The binder covered a surface formed mostly by β-strands on a bacterial gamma-butyrobetaine hydroxylase-like N-terminal domain-containing protein. This surface combined small side chains, such as alanine, serine and threonine, with larger hydrophobic and charged ones.

Target sequence: MKITTISIFMSDLAIAWDDQTSGVIELKKLRKLCPCAFCSGEKDVFGNVYKGKRTLSENSYRLLRFEKVGLYGIRLFWADGHHDGIYTYEMLKSLTENEN

Starting nanobody (VHH) sequence: QVQLQESGGGLVQAGGSLRLSCTTSGRTEDLLNVSWFRQAPGEEREFVGAILLIADKTDYADSVKGRFTISRDNAKNTFYLQMNSLKTEDTAVYYCAAIDIRLISWNNIYDYWGQGTQVTVSS

Co-folded model of the target and the binder:
Amino acid sequence: MKITTISIFMSDLAIAWDDQTSGVIELKKLRKLCPCAFCSGEKDVFGNVYKGKRTLSENSYRLLRFEKVGLYGIRLFWADGHHDGIYTYEMLKSLTENEN
Amino acid sequence: QVQLQESGGGLVQAGGSLRLSCTTSGRTEDLLNVSWFRQAPGEEREFVGAILLIADKTDYADSVKGRFTISRDNAKNTFYLQMNSLKTEDTAVYYCAAIDIRLISWNNIYDYWGQGTQVTVSS
Repeated sequence: MKITTISIFMSDLAIAWDDQTSGVIELKKLRKLCPCAFCSGEKDVFGNVYKGKRTLSENSYRLLRFEKVGLYGIRLFWADGHHDGIYTYEMLKSLTENEN
Repeated sequence: QVQLQESGGGLVQAGGSLRLSCTTSGRTEDLLNVSWFRQAPGEEREFVGAILLIADKTDYADSVKGRFTISRDNAKNTFYLQMNSLKTEDTAVYYCAAIDIRLISWNNIYDYWGQGTQVTVSS
């Protein structure tokens, strides 16, 4: 499946797919679910989860732009400078369906 | 192909109101959003406001917030821009534009544009 249309609208990311379905995902949710190691956390050898230390602000939830990554996903660029997460099309599709 | 046609422009005194219409010839379910832009002579085209159809949410440029309202009439395939408390700086040609969900459109590239309607606000 492929994204045909993608647009930032206020606090949402709006996506249309090549099967002519569409949906929205809240930007705050996308940031909270950022899949990079810093945001999702790392486990030590004892199973404790340690996340990167960062103070989030209003800019952490403001999306500036996005770019294609290969044929499988997009990278999101946030106003606080964070851009480490690569969101697969499957993840994005799942998020649009599960929100509703 | 979707065609967009603006109407409702004209001459109005400052402090007055005017309602613009944007009528679509195609199926509105094929559109992601409809947006209004304006352009004064010698200036770049400026975003005014938009409606995201799937979420029925509206957004506006700071310069028009509280004065302009976007609405729609699904039965008439028509979108409205209600402009209140008009100022001389609102004088411009107003355009509606739309993104088609079926076409590849990344980074808010609009697929369809109307021909424009002139709004002139006199003091």

All structures and effects on binding were computed with a model rather than measured. Numbering is sequential along each chain. In the starting design, CDR1 touched target A14, CDR2 gathered around target F9, and CDR3 ran along the target strand from T4 to S7.

## I104→N and N108→W

These paired CDR3 substitutions underperformed the starting design in silico and were dropped. Binder I104 had grazed target T4, and binder N108 had formed a hydrogen bond with target S7. The mutant could not be placed reliably on the target, and the effects of the two changes could not be separated.

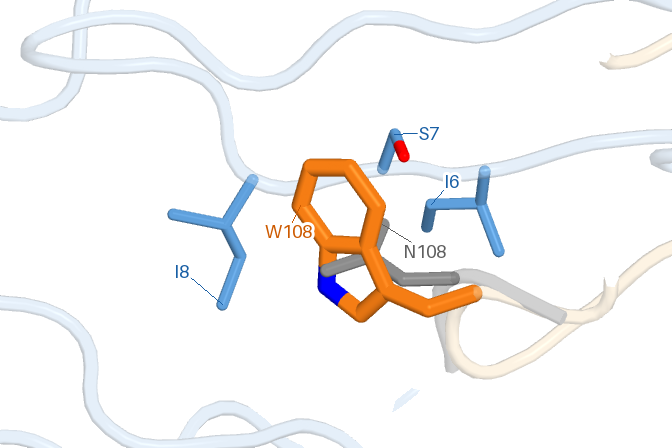
Binder N108→W is shown with the old side chain in gray, the new one in orange, and target I6, S7 and I8 in blue. Here and below, any dashes link polar atoms that lie close in one sampled model; some don't hold up in repeat predictions, and the text doesn't count them.

## N107→G

N107→G in CDR3 was favored by the calculation and carried forward. The asparagine had only brushed target I6 and F66, whereas glycine formed a backbone-to-backbone hydrogen bond with I6. Removing the side chain probably let the loop approach the target strand closely enough to pair with it.

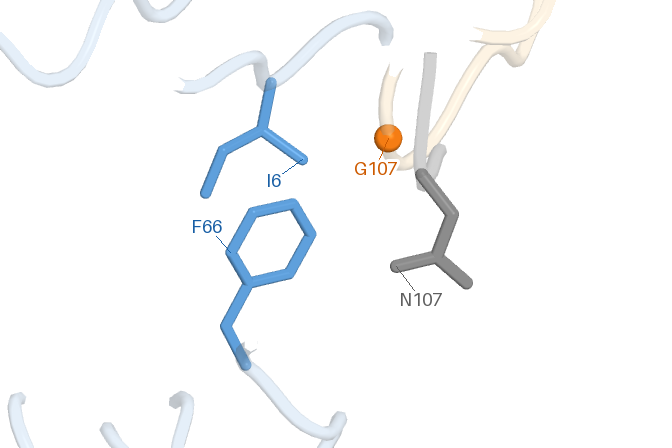
Binder N107→G is shown beside target I6 and F66.

## I104→N and W106→Y

The CDR3 mutant combining I104→N with W106→Y fell far below the best design so far in silico. Binder I104 had rested against target T4, and W106 against target I3, I6, F66, K68 and I74. No dependable binding geometry emerged. Tyrosine may have covered this largely hydrophobic patch less well than tryptophan, but neither substitution was tested alone.

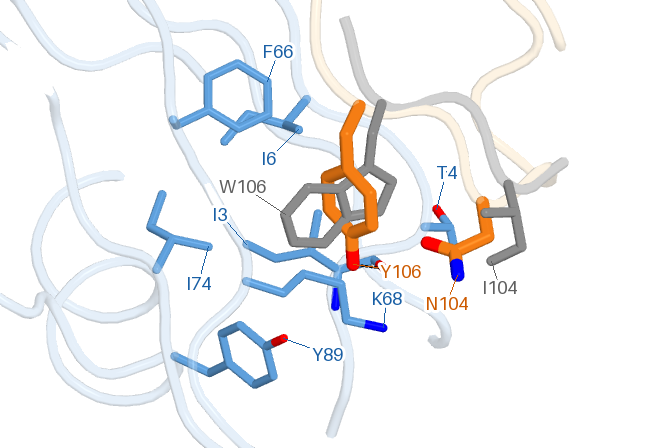
Binder W106→Y and I104→N are shown with target I3, T4, I6, F66, K68, I74 and Y89.

## I104→D

The calculation was essentially indifferent to I104→D in CDR3, so isoleucine stayed. Packing against target T4 gave way to faint contact with I3 and T4, and binder S105 lost its backbone hydrogen bond to target I6. The result suggested that a hydrophobic side chain was not essential here.

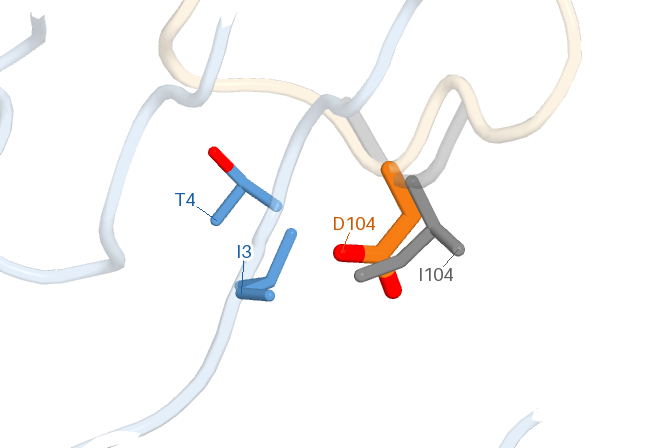
Binder I104→D is shown near target I3 and T4.

## G107→T

G107→T in CDR3 was strongly disfavored by the calculation. Glycine had paired with the backbone of target I6, while the mutant's position on the target was uncertain. Threonine branches close to the main chain and may have obstructed that approach or restricted the shape of the loop.

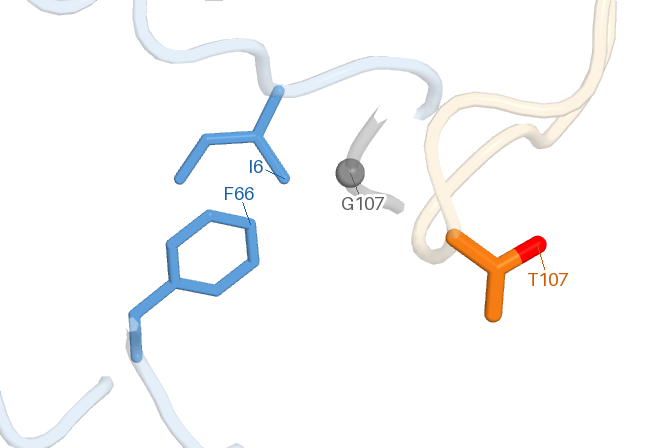
Binder G107→T is shown with target I6 and F66.

## R102→Q

The CDR3 mutant R102→Q underperformed in silico. Arginine had lain against target Q20, which the shorter glutamine scarcely reached. Binder A55 gained contact with target V24, but this apparently did not offset the loss of reach or positive charge.

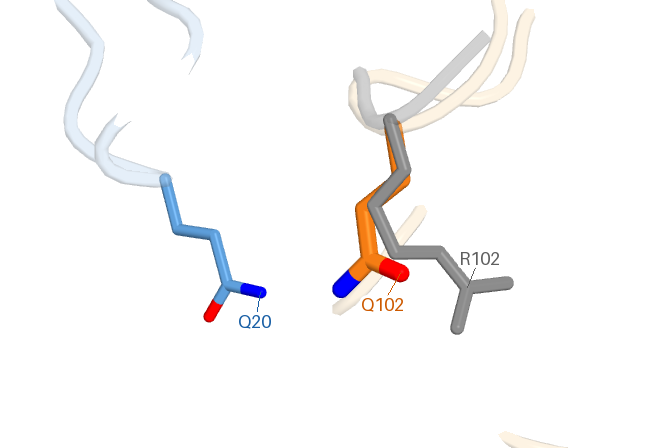
Binder R102→Q is shown next to target Q20.

## S105→D

The calculation disfavored S105→D in CDR3. Aspartate kept serine's backbone hydrogen bonds to target T4 and I6, so the contacts did not explain the decline. One possibility was the cost of placing a charged group beside closely paired strands.

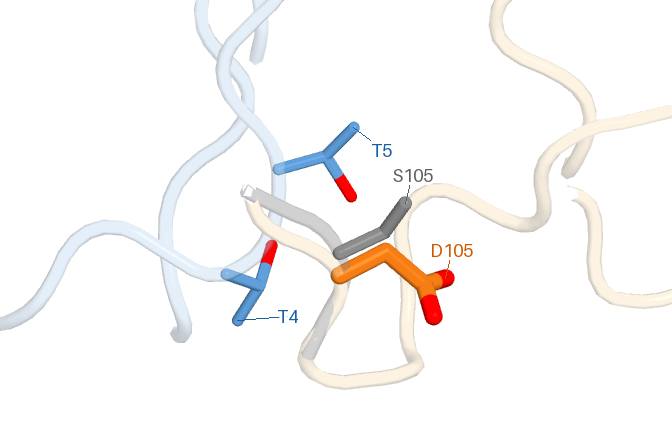
Binder S105→D is shown alongside target T4 and T5.

## L52→Y

With L52→Y in CDR2, the design underperformed by a wide margin in silico. Leucine had packed against target F9 and A14, and no reliable complex was predicted with tyrosine. Its longer, rigid ring and polar hydroxyl may have fitted this nonpolar spot poorly.

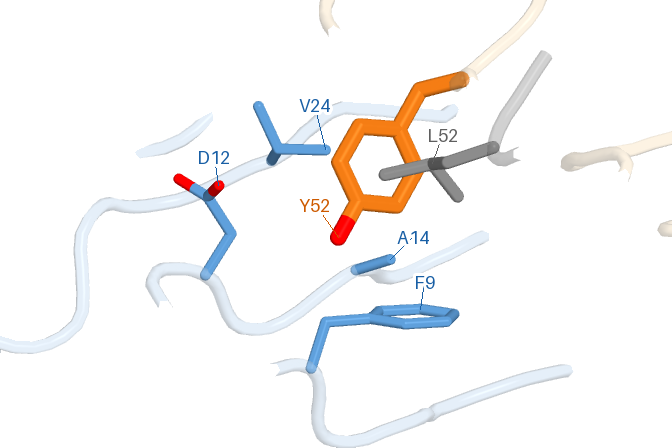
Binder L52→Y is shown with target F9, D12, A14 and V24.

## L32→F

L32→F in CDR1 outperformed the best design so far in silico and was retained alongside G107. Phenylalanine preserved leucine's contacts with target T5 and A14 and extended to A16. The small alanine side chains probably left room for a ring to lie across the strand. The gain came although binder D100 lost its backbone hydrogen bond to target T5 and binder R102 no longer packed against target Q20.

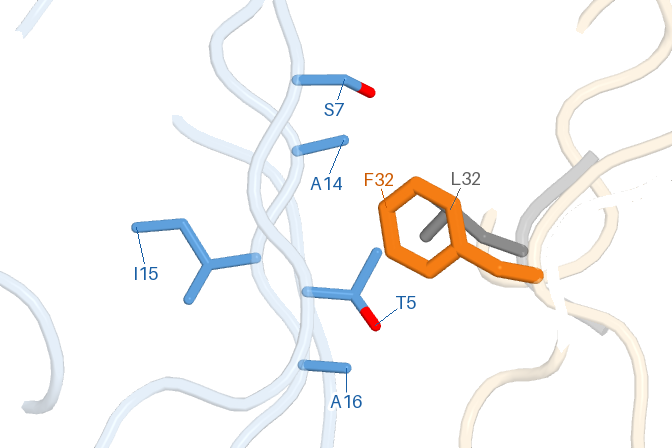
Binder L32→F is shown with target T5, S7, A14, I15 and A16.

## I54→A

The CDR2 substitution I54→A was disfavored by the calculation. Isoleucine had covered target S22 and G23, whereas alanine reached only S22, suggesting that it filled the site less well. Elsewhere, binder I101 and R102 gained contact with target Q20, and binder S105 lost its backbone bond to target I6.

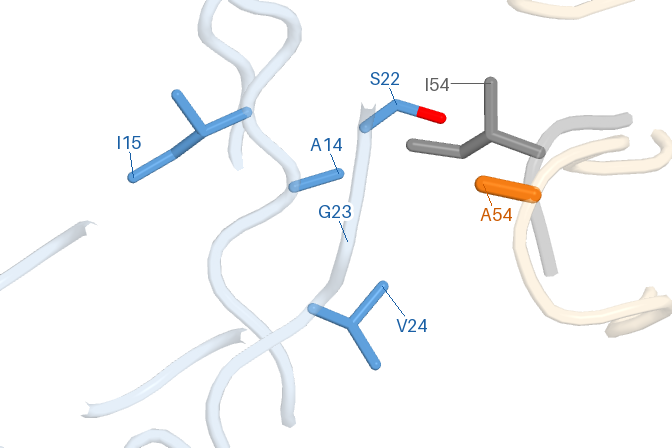
Binder I54→A is shown near target A14, I15, S22, G23 and V24.

## I99→F

I99→F in CDR3 underperformed severely in silico. Phenylalanine packed against target T5, which isoleucine had hardly touched, and binder D100, R102 and I104 gained contacts with target T5, Q20 and T4, respectively. However, binder S105 and G107 both lost their backbone hydrogen bonds to target I6. The added bulk may have shifted the loop, improving local packing at the expense of strand pairing.

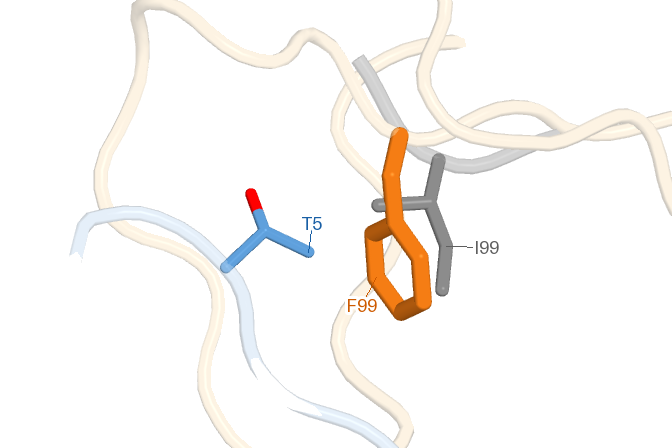
Binder I99→F is shown beside target T5.

## T58→V and I101→K

Together, T58→V in CDR2 and I101→K in CDR3 were favored by the calculation, and both were carried forward. Valine, like threonine, only skimmed target F9 and M10. Lysine kept the backbone hydrogen bond to target T4 but gave up isoleucine's contact with A16, while binder I104 gained packing against T4. These changes offered no clear explanation, and neither substitution could be credited alone.

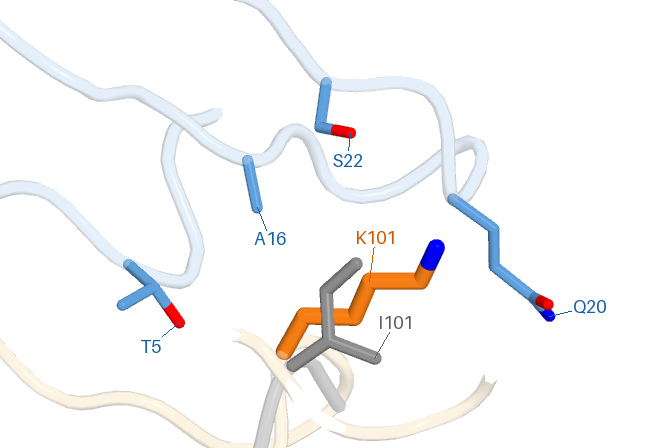
Binder I101→K is shown with target T5, A16, Q20 and S22.

## F32→T and L52→M

Combining F32→T in CDR1 with L52→M in CDR2 was heavily disfavored by the calculation. Binder F32 had spanned target T5, A14, I15 and A16, and binder L52 had met target F9 and A14. The model could not position the mutant with confidence. Threonine probably covered less surface than the ring, although the more flexible methionine may also have contributed.

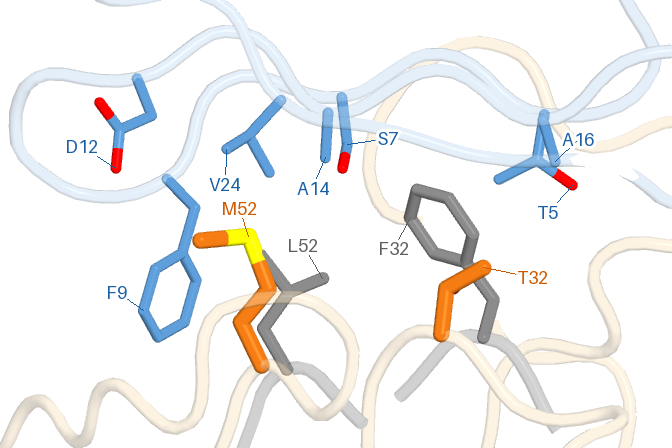
Binder L52→M and F32→T are shown with target T5, S7, F9, D12, A14, A16 and V24.

## D100→G

In silico, D100→G in CDR3 underperformed the best design so far. Aspartate had made only marginal contact with target T5, whereas glycine formed a backbone hydrogen bond to it, and binder I54 gained contact with target A14. These gains left the decline unexplained, though glycine may have made the loop too flexible here.

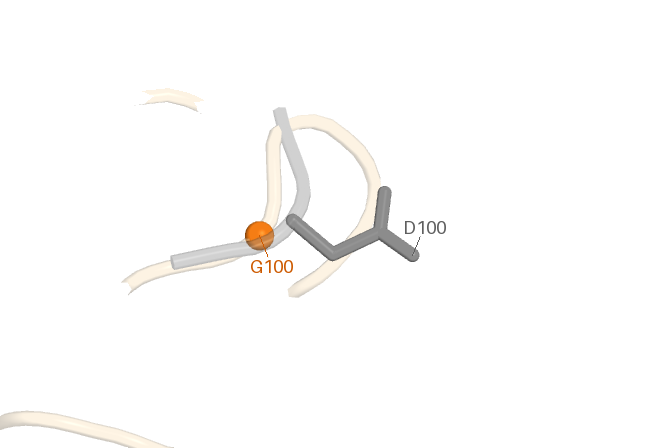
Binder D100→G is shown with no target residue near enough to be drawn.

## G107→L

The calculation strongly disfavored G107→L in CDR3. The backbone hydrogen bond to target I6 disappeared, and leucine made no consistent contact in its place. Binder I104 also lost its packing against target T4, while binder F32 gained contact with target S7. As with asparagine and threonine, a side chain here appeared to hinder strand pairing.

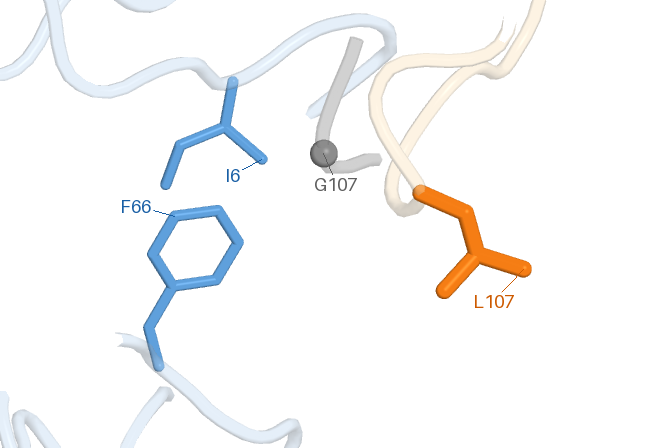
Binder G107→L is shown near target I6 and F66.

## I54→F

The CDR2 mutant I54→F underperformed in silico. Phenylalanine extended the contact from target S22 to G23 and V24, but binder A55 lost its own contact with V24. Since alanine had also fared worse, this site seemed to suit an intermediate size.

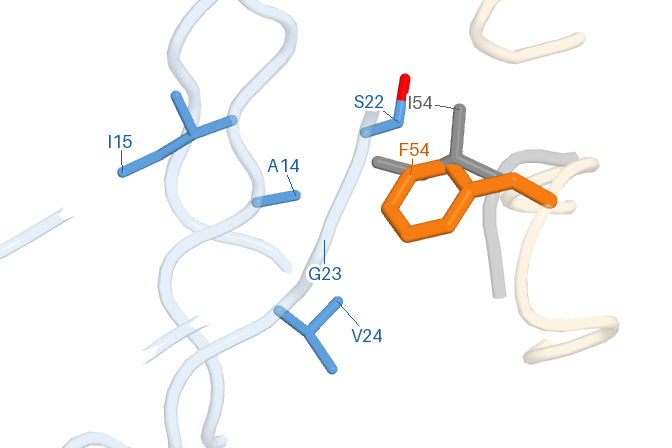
Binder I54→F is shown with target A14, I15, S22, G23 and V24.

## Final design and interface preferences

The best design overall carried L32→F, T58→V, I101→K and N107→G. It far outperformed the starting design in silico, and its interface was predicted with moderate confidence.

Final sequence: QVQLQESGGGLVQAGGSLRLSCTTSGRTEDLFNVSWFRQAPGEEREFVGAILLIADKVDYADSVKGRFTISRDNAKNTFYLQMNSLKTEDTAVYYCAAIDKRLISWGNIYDYWGQGTQVTVSS

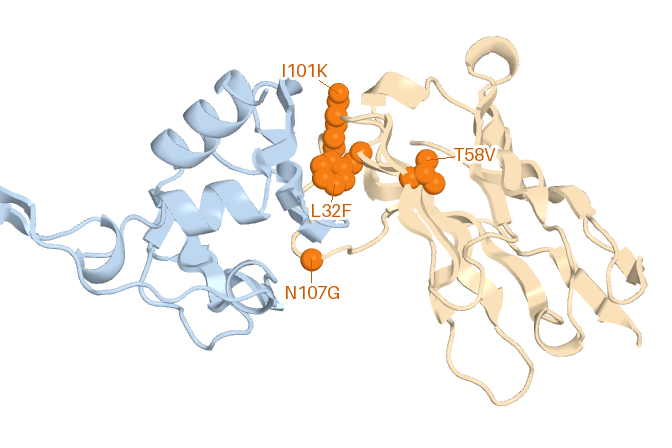
The final complex is shown with the target in pale blue, the binder in pale orange, and side chains that differ from the start as orange spheres.

The predictions favored a CDR3 that followed the target strand from T4 to I6, with backbone hydrogen bonds at binder positions 101, 103, 105 and 107. Glycine was the preferred residue at 107, and serine was preferred to aspartate at 105. Binder W106 covered the neighboring hydrophobic patch, although its contribution was never isolated. Binder position 104 tolerated aspartate, and V58 and K101 were supported only as a pair.

Across the rest of the site, the predictions favored an aromatic ring at binder position 32 over target A14 and A16, leucine at 52 against target F9, and a medium-sized aliphatic side chain at 54 near target S22. Binder A50, K57 and D59, which were never varied, also surrounded target F9, with K57 forming a salt bridge to target D12. The calculations argued against aromatic bulk at binder positions 52, 54 and 99, glycine at 100, glutamine at 102, and every side chain tried at 107.